# Shaping a nanobody against Na(+)-translocating NADH-quinone reductase subunit F

The target is bacterial Na(+)-translocating NADH-quinone reductase subunit F, possibly just one domain of it, and the binder is a 122-residue nanobody. Every structure and outcome here is a computed prediction, untested by experiment.

Target sequence: MVESKKNIHELGVNYINDLLERVGFTIHEVNVDPDHHFQIYAQFKERALLIAVRTAYHPGAGTIDETMRQRLVEEARQLKAVPHFAGLSLTTSAANDSQLDNIDEEGTYEIFFSGMIAVR

Starting nanobody: QVQLVESGGGSAQPGGSLRLSCAVSGSISDFNSEGWFRQAPGKQRELVARIRSTNGIKNYADSVKGRFTISRDNGWNTVYLQSNSLKPEDSAVYYCNVDNVQPGRPTITVYWGQGTQVTVSS

Computed backbone of the complex, before any changes:
């Protein structure tokens, strides 16, 4: 169960990493452990972002608890970065494939992501 | 159409080394990231190492940091896992993995190899 969530979590981190690179960010650090308060440290010109990424299976979405939010904000302050949160929902693109609870099988996964939000 | 073929598994003594290889059909640079996972009997598949195509950033499971090294060779369309200082706890089927991100759809597609067994004697 926990290891299964780590697999979809890493998938979501990879998705956000690629998205940021495509829009011109330089990626400084990637952490794939959901127990780490941030997953991506990225830079575009003088703007740095410290990003927590969380992913869940649809209809759920990734969330960040208060403890992690506070650690994210504090480290962002130390790095002079702006803390952000990316919450993703993931499902298979194959309609109604309820047999796939994790990413152990080949497949195409649809990502629901409406943008990062600044964290306070 | 995408095929991943692992090799290099086998038996090792504690403290020994194995080099795992994963041949990727087509061009390995066409994928966003490449990785190795492992699965021991009765356990769920876990990430061992990841390397990202465009920025080269690597991630390792804590249990293998300092002992395992992921690398790739675009000329041979191959991903490697150099596994040193092997422990009985490293015994598992090791799977090669690649993914392809398509933000415009938006999707991510995951491909797996068939696996190669690594057995470290206790």
């Amino acid at each position: 169960m926990v290891e299964s969530k780590k697999n979809i979590h890493e998938l979501g981190v990879n998705y956000i990493n690629d998205l940021l690179e495509r829009v011109g960010f330089t990626i400084h650090e990637v952490n794939v452990d959901p127990d780490h308060h941030f997953q991506i440290y990225a830079q575009f010109k003088e703007r740095a972002l410290l990003i927590a990424v969380r992913t869940a299976y649809h209809p759920g979405a990734g969330t960040i608890d208060e403890t992690m939010r506070q650690r994210l904000v504090e480290e962002a302050r130390q790095l002079k970065a702006v803390p952000h949160f990316a919450g993703l929902s993931l499902t298979t693109s194959a309609a109604n494939d309820s047999q796939l609870d994790n990413i152990d099988e080949e497949g195409t996964y649809e990502i629901f992501f409406s943008g990062m939000i600044a964290v306070r | 159409q995408v095929q991943l073929v692992e090799s290099g598994g086998g038996s090792a003594q504690p403290g020994g080394s194995l080099r795992l290889s994963c041949a990727v059909s087509g061009s390995i640079s066409d994928f966003n990231s490449e990785g190795w996972f492992r699965q021991a009997p009765g356990k769920q598949r876990e990430l061992v190492a990841r390397i990202r195509s465009t920025n080269g950033i690597k991630n390792y499971a804590d249990s293998v940091k300092g002992r395992f090294t992921i690398s790739r060779d675009n000329g041979w369309n191959t991903v490697y896992l150099q596994s040193n200082s092997l422990k009985p706890e490293d015994s598992a089927v090791y799977y090669c993995n690649v993914d392809n991100v398509q933000p415009g759809r938006p999707t991510i597609t995951v491909y797996w190899g068939q696996g190669t067994q690594v057995t470290v004697s206790s």

Numbering runs sequentially along each chain, without an antibody scheme. Residues belong to the binder unless marked as the target's.

The starting design straddles a target helix running through Glu10, Asn14 and Asp18. CDR2 reaches over to the target strand around Val30, while CDR3 pairs backbone to backbone with target residues 107 to 111. Each candidate is made from the best design so far, the incumbent, and compared with it.

## 1. What happens with glycine in place of Ser33, aspartate in place of Ile57 and threonine in place of Asp99?

The candidate ranks far lower, with no reliable pose. Ile57 in CDR2 rests on target Ile27 and Val30, where a charge is probably unwelcome. Asp99's hydrogen bond to target Asn14 is also at stake, so the cause remains uncertain.

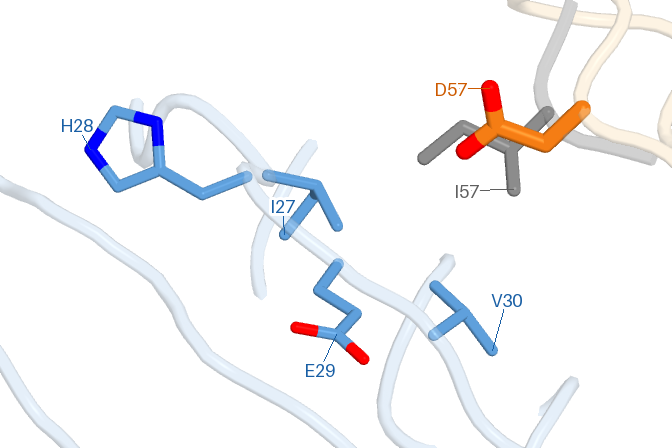
Aspartate in place of Ile57 by target residues 27 to 30, with the old side chain gray, the new orange and the target blue. Each close-up shows one of several predicted models, with close polar atoms joined by dashes; only those that persist from model to model count as bonds in the text.

## 2. How about asparagine in place of Ser33 and glutamine in place of Asn59?

Predicted binding is much worse. Asn33 in CDR1 settles against target Asn14. Gln59 in CDR2 still bonds to the target's Val30 backbone but leaves its Val32, and Asn32 and Arg45 lose hydrogen bonds. The longer side chains may shift the fit.

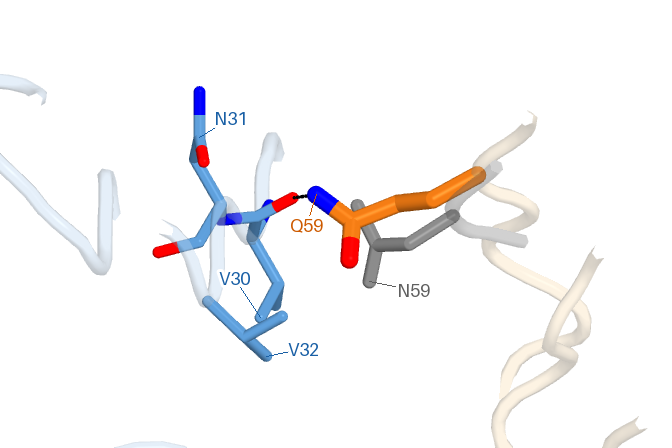
Glutamine in place of Asn59, with target Val30, Asn31 and Val32.

## 3. What of tryptophan in place of Arg50, glutamine in place of Asp99 and phenylalanine in place of Tyr111?

This ranks lower. Trp50 in CDR2 covers target Asn14, Val30 and Val32 but forfeits the salt bridge to target Glu10, and Arg45 loses its hold. Gln99 keeps the bond to target Asn14, and position 111 stays peripheral. The added packing may not repay the lost polar contacts.

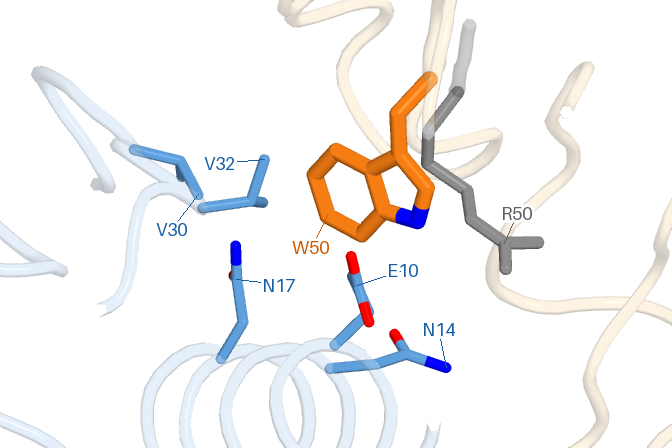
Tryptophan in place of Arg50, with target Glu10, Asn14, Val30 and Val32.

## 4. Does it matter if CDR3 has glutamine in place of Thr109 and histidine in place of Tyr111?

The ranking is about level, and the incumbent stays. Gln109 gives up the hydrogen bond and packing with target Thr108, while His111, like tyrosine, only grazes target Glu106. Neither side chain seems essential.

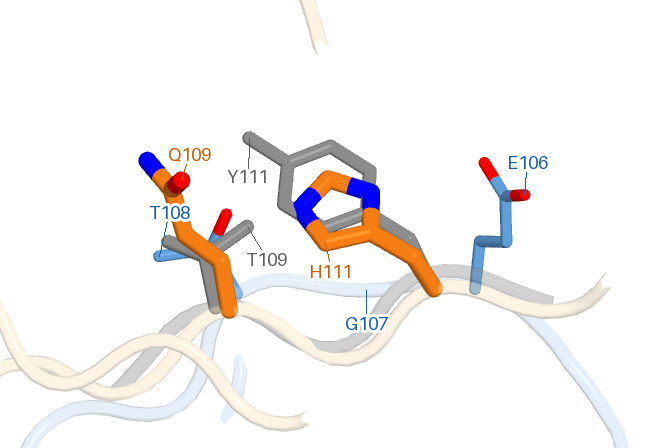
Glutamine at 109 and histidine at 111, with target Glu106, Gly107 and Thr108.

## 5. What follows from aspartate in place of Arg52, phenylalanine in place of Ile57 and glutamine in place of Val101?

These changes are computed to be strongly unfavorable, leaving no trustworthy pose. Arg52 in CDR2 forms a salt bridge with target Glu10, which aspartate would probably repel. The others could disturb packing on target Ile27 and Tyr15, respectively.

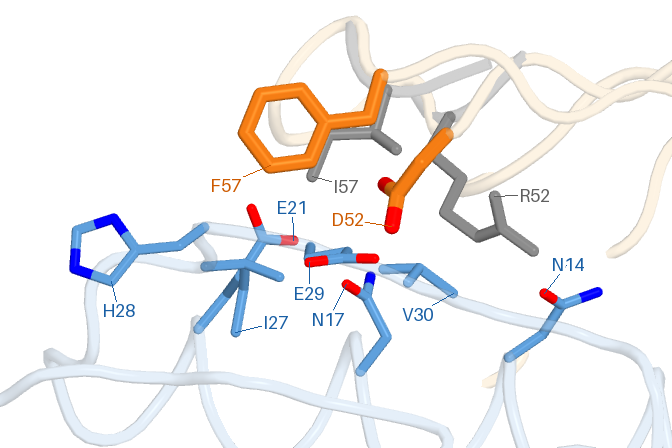
Aspartate at 52 and phenylalanine at 57, laid onto the earlier pose by target Asn14, Ile27 and Val30.

## 6. And histidine in place of Asn55, glutamate in place of Asn59 and leucine in place of Tyr111?

The candidate ranks far lower and finds no dependable placement. In the incumbent's CDR2, Asn55 hydrogen-bonds to target Asn17 and Glu21, and Asn59 to the target's Val30 backbone. Histidine may fit poorly, and glutamate normally cannot donate a hydrogen bond.

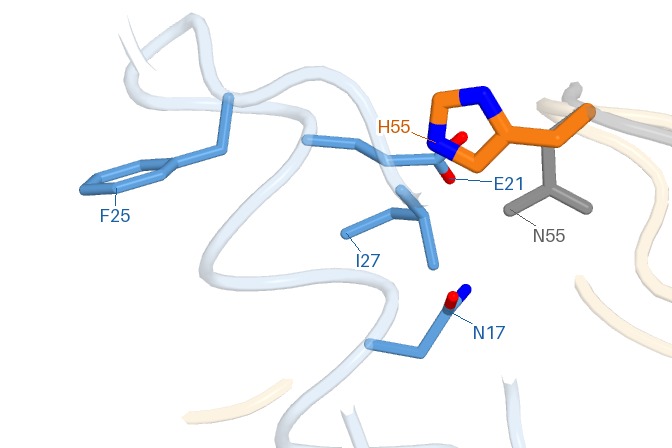
Histidine in place of Asn55, laid onto the earlier pose by target Asn17, Glu21, Phe25 and Ile27.

## 7. How does CDR3 take valine in place of Thr107 and tryptophan in place of Ile108?

It is predicted to bind far worse, and its pose is uncertain. Thr107 lies on target Thr108 and Glu110, while Ile108 nestles against target Leu11 and Ile111. Valine is close to threonine in size, so crowding by tryptophan seems the likelier cause.

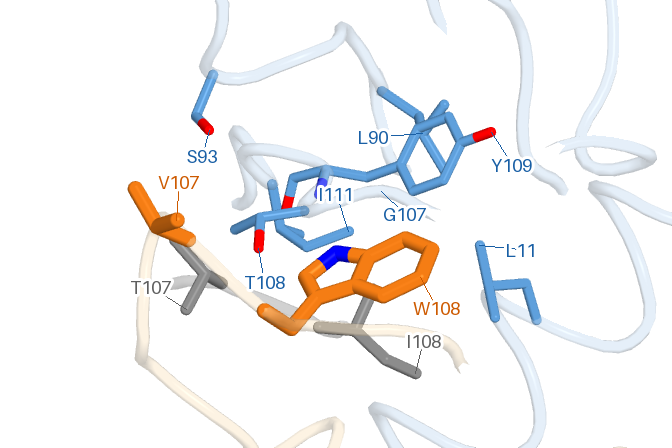
Valine at 107 and tryptophan at 108, laid onto the earlier pose by target Leu11, Thr108, Tyr109 and Ile111.

## 8. What comes of phenylalanine in place of Arg52, glycine in place of Thr54 and phenylalanine in place of Asp99?

This ranks higher and becomes the incumbent. Phe52 trades arginine's polar bonds for packing across target Asn14, Asn17, Val30 and Val32. Phe99 in CDR3 lies against target Glu10, Leu11, Asn14 and Ile103, and Ser33 now hydrogen-bonds to that asparagine. Gly54 surrenders a bond to target Glu21.

Burying surface on either side of the helix plausibly outweighs the lost bonds, though the credit belongs to the changes jointly.

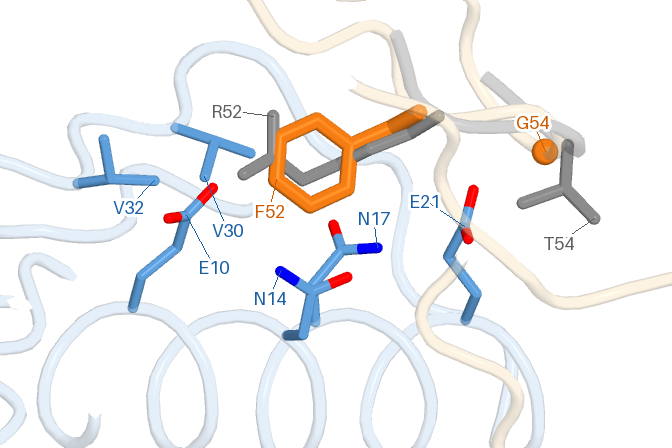
Phenylalanine at 52 and glycine at 54, with target Asn14, Asn17, Glu21, Val30 and Val32.

## 9. What about methionine in place of Phe31 and leucine in place of Phe52?

The ranking falls sharply. Position 31 in CDR1 has no consistent target contact either way. Leu52 retains only target Val30, and neighboring Asn55 and Asn59 lose contacts too. Leucine seems unable to span the surface that the ring covers.

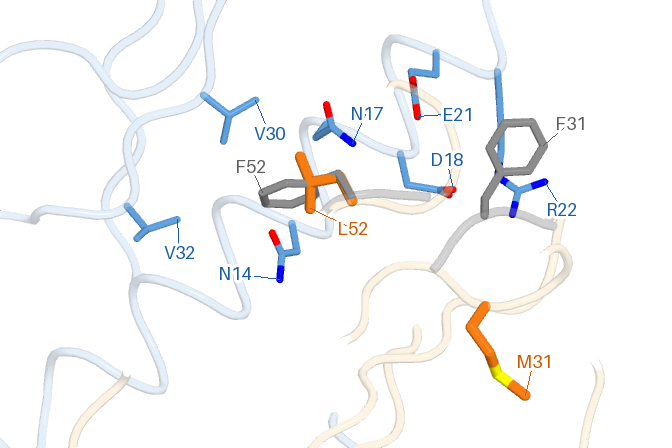
Methionine at 31 and leucine at 52, with target Asn14, Asn17, Asp18, Val30 and Val32.

## 10. How do isoleucine in place of Phe52 and alanine in place of Ile57 fare?

Together they are computed to be very unfavorable, with no credible pose. Both shrink side chains that meet on target Val30, probably leaving CDR2 too little bulk against that strand.

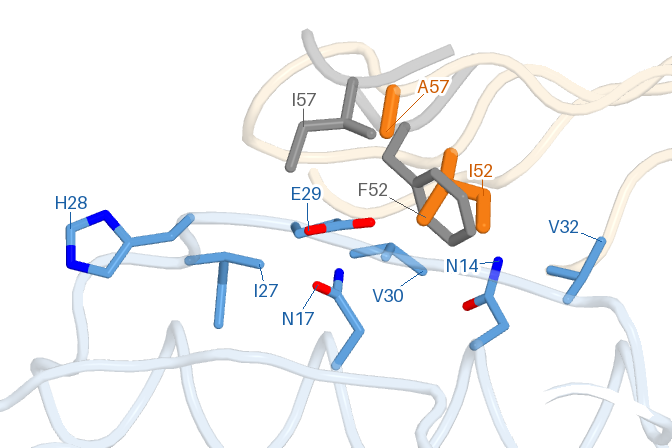
Isoleucine at 52 and alanine at 57, with target Asn14, Asn17, Ile27, Val30 and Val32.

## 11. What does CDR3 do with leucine in place of Pro103 and alanine in place of Pro106?

Predicted binding improves, making this the new incumbent. Where Pro103 touches just target Arg22, leucine also reaches Tyr15, Asp18 and Leu19. Ala106 preserves the backbone bond to target Ile111. Wider coverage of the helix is the apparent benefit, although removing prolines may also relax the loop.

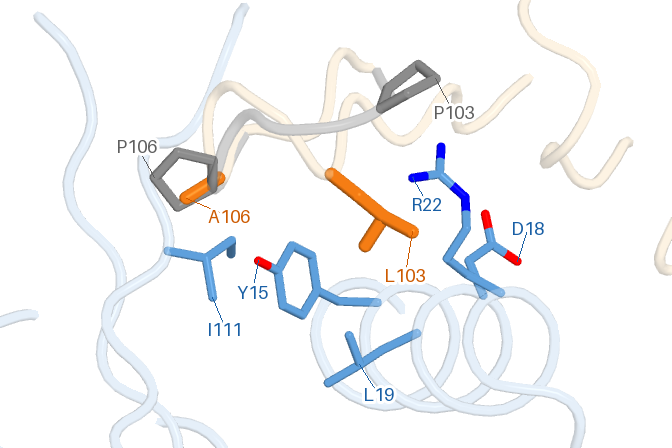
Leucine at 103 and alanine at 106, with target Tyr15, Asp18, Leu19, Arg22 and Ile111.

## 12. What is the effect of proline in place of Ser29 and threonine in place of Val101?

The candidate ranks about the same and is not adopted. Position 29 in CDR1 makes no lasting contact. Thr101 in CDR3 keeps packing on target Tyr15 and Asp18 and hydrogen-bonds to the latter, but leaves target Asn14, seemingly an even exchange.

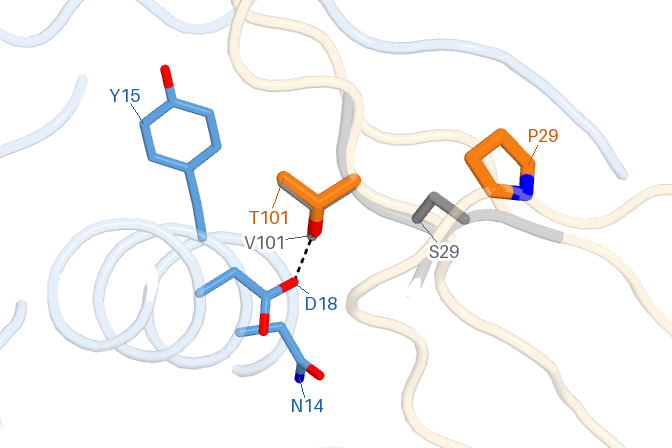
Threonine at 101 and proline at 29, with target Asn14, Tyr15 and Asp18.

## 13. Where do leucine in place of Ser33 and serine in place of Asn59 lead?

They rank far lower, without a convincing pose. Leucine cannot reproduce Ser33's side-chain bonding to target Asn14, and serine may be too short to reach the target backbone at Val30 and Val32. Either could be responsible.

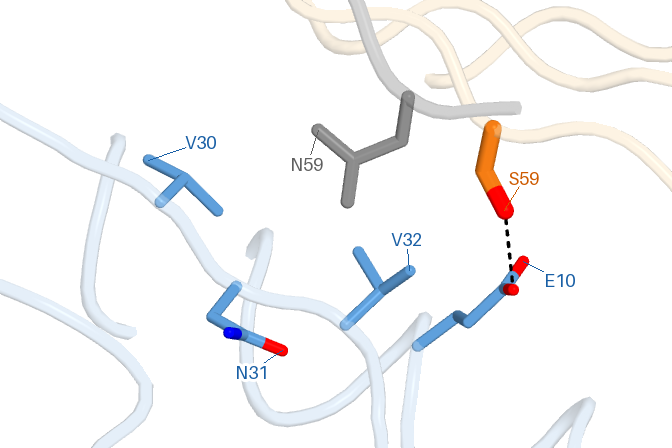
Serine in place of Asn59, with target Glu10, Val30, Asn31 and Val32.

## 14. What results from threonine in place of Val101 and valine in place of Ile108?

Predicted binding is essentially unchanged, so the incumbent stands. Thr101 hydrogen-bonds to target Asn14 and Asp18. Val108 keeps the strand pairing and the packing on target Leu11 and Ile111, adding target Tyr15, while Arg45 and Trp112 shed some contacts. Similar branched shapes appear interchangeable here.

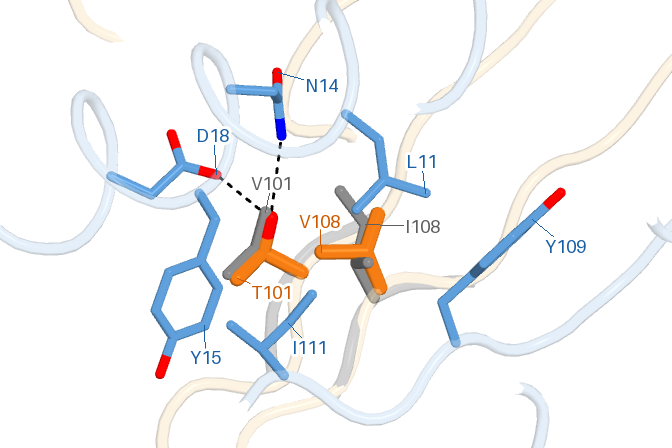
Threonine at 101 and valine at 108, with target Leu11, Tyr15, Asp18 and Ile111.

## 15. What if threonine stands in place of Arg50, leucine in place of Phe99 and glutamate in place of Tyr111?

The candidate ranks much lower, with no reliable pose. It removes both the arginine paired with target Glu10 and the ring over target Leu11, and could bring a like charge near target Glu106. These effects cannot be separated.

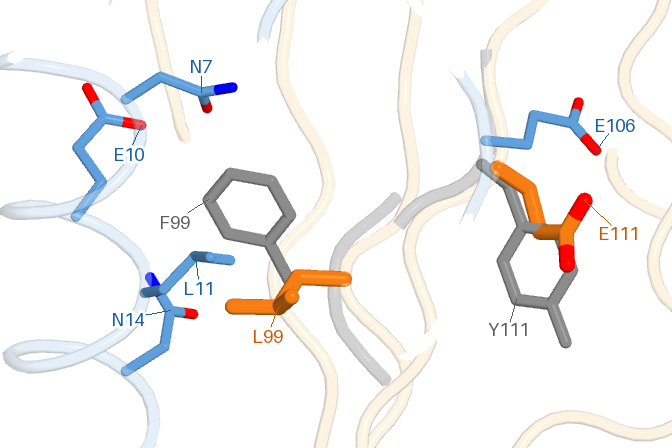
Leucine at 99 and glutamate at 111, laid onto the earlier pose by target Glu10, Leu11, Asn14 and Glu106.

## 16. How about leucine in place of Ile57 and serine in place of Ile108?

This is predicted to bind much worse. Leu57 keeps the same target partners, Ile27, Glu29 and Val30. Ser108 keeps the strand pairing and touches target Leu11 but loses target Ile111. Since valine is tolerated, a small polar group in this hydrophobic spot is the likelier problem.

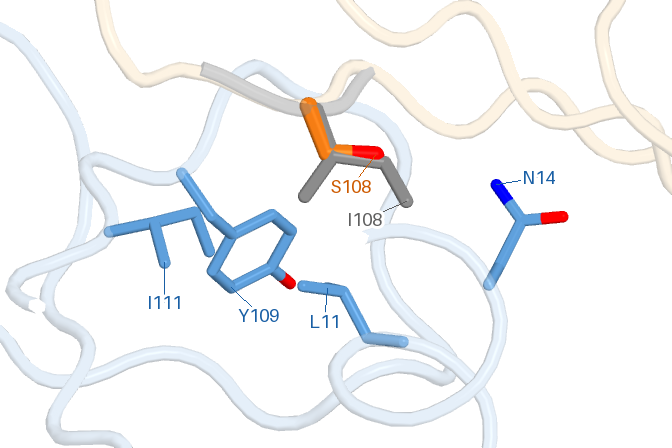
Serine in place of Ile108, with target Leu11, Asn14, Tyr109 and Ile111.

## What does this target want?

The best design is candidate 11, which carries Phe52, Gly54, Phe99, Leu103 and Ala106. It ranks far above the start, with a confidently predicted interface.

Final nanobody: QVQLVESGGGSAQPGGSLRLSCAVSGSISDFNSEGWFRQAPGKQRELVARIFSGNGIKNYADSVKGRFTISRDNGWNTVYLQSNSLKPEDSAVYYCNVFNVQLGRATITVYWGQGTQVTVSS

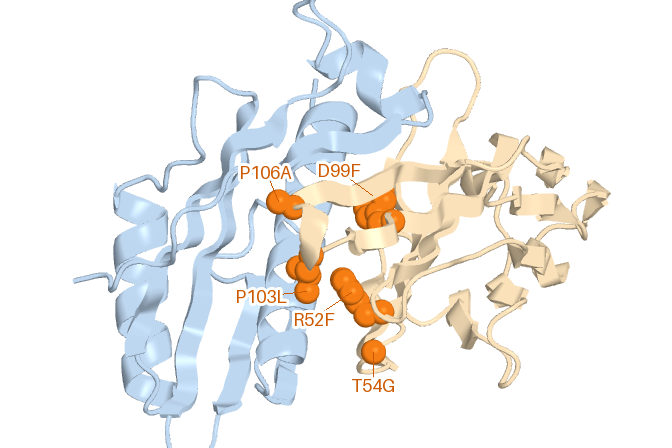
The final complex, with the target pale blue, the binder pale orange and side chains that differ from the start as orange spheres.

The predictions favor broad packing along the target helix: phenylalanine at 52 and 99, flanking target Asn14, and leucine at 103 against target Tyr15 and Leu19. They favor keeping Ile57 on the target's Val30 strand, isoleucine or valine at 108, and valine or threonine at 101. CDR3's strand pairing persists, as does framework Trp112 against target residues 103 to 106.

Around this packing they favor retaining polar partners: Arg50 for target Glu10, Ser33 for target Asn14, Asn55 for target Asn17 and Glu21, and Asn59 for the target backbone. Positions 29, 109 and 111 show some latitude.

Because changes came in groups, the cautions are inferences. The predictions argue against aliphatic replacements for the ring at 52, acidic residues at 52, 57 or 59, losing Arg50, and very bulky or small polar side chains at 108.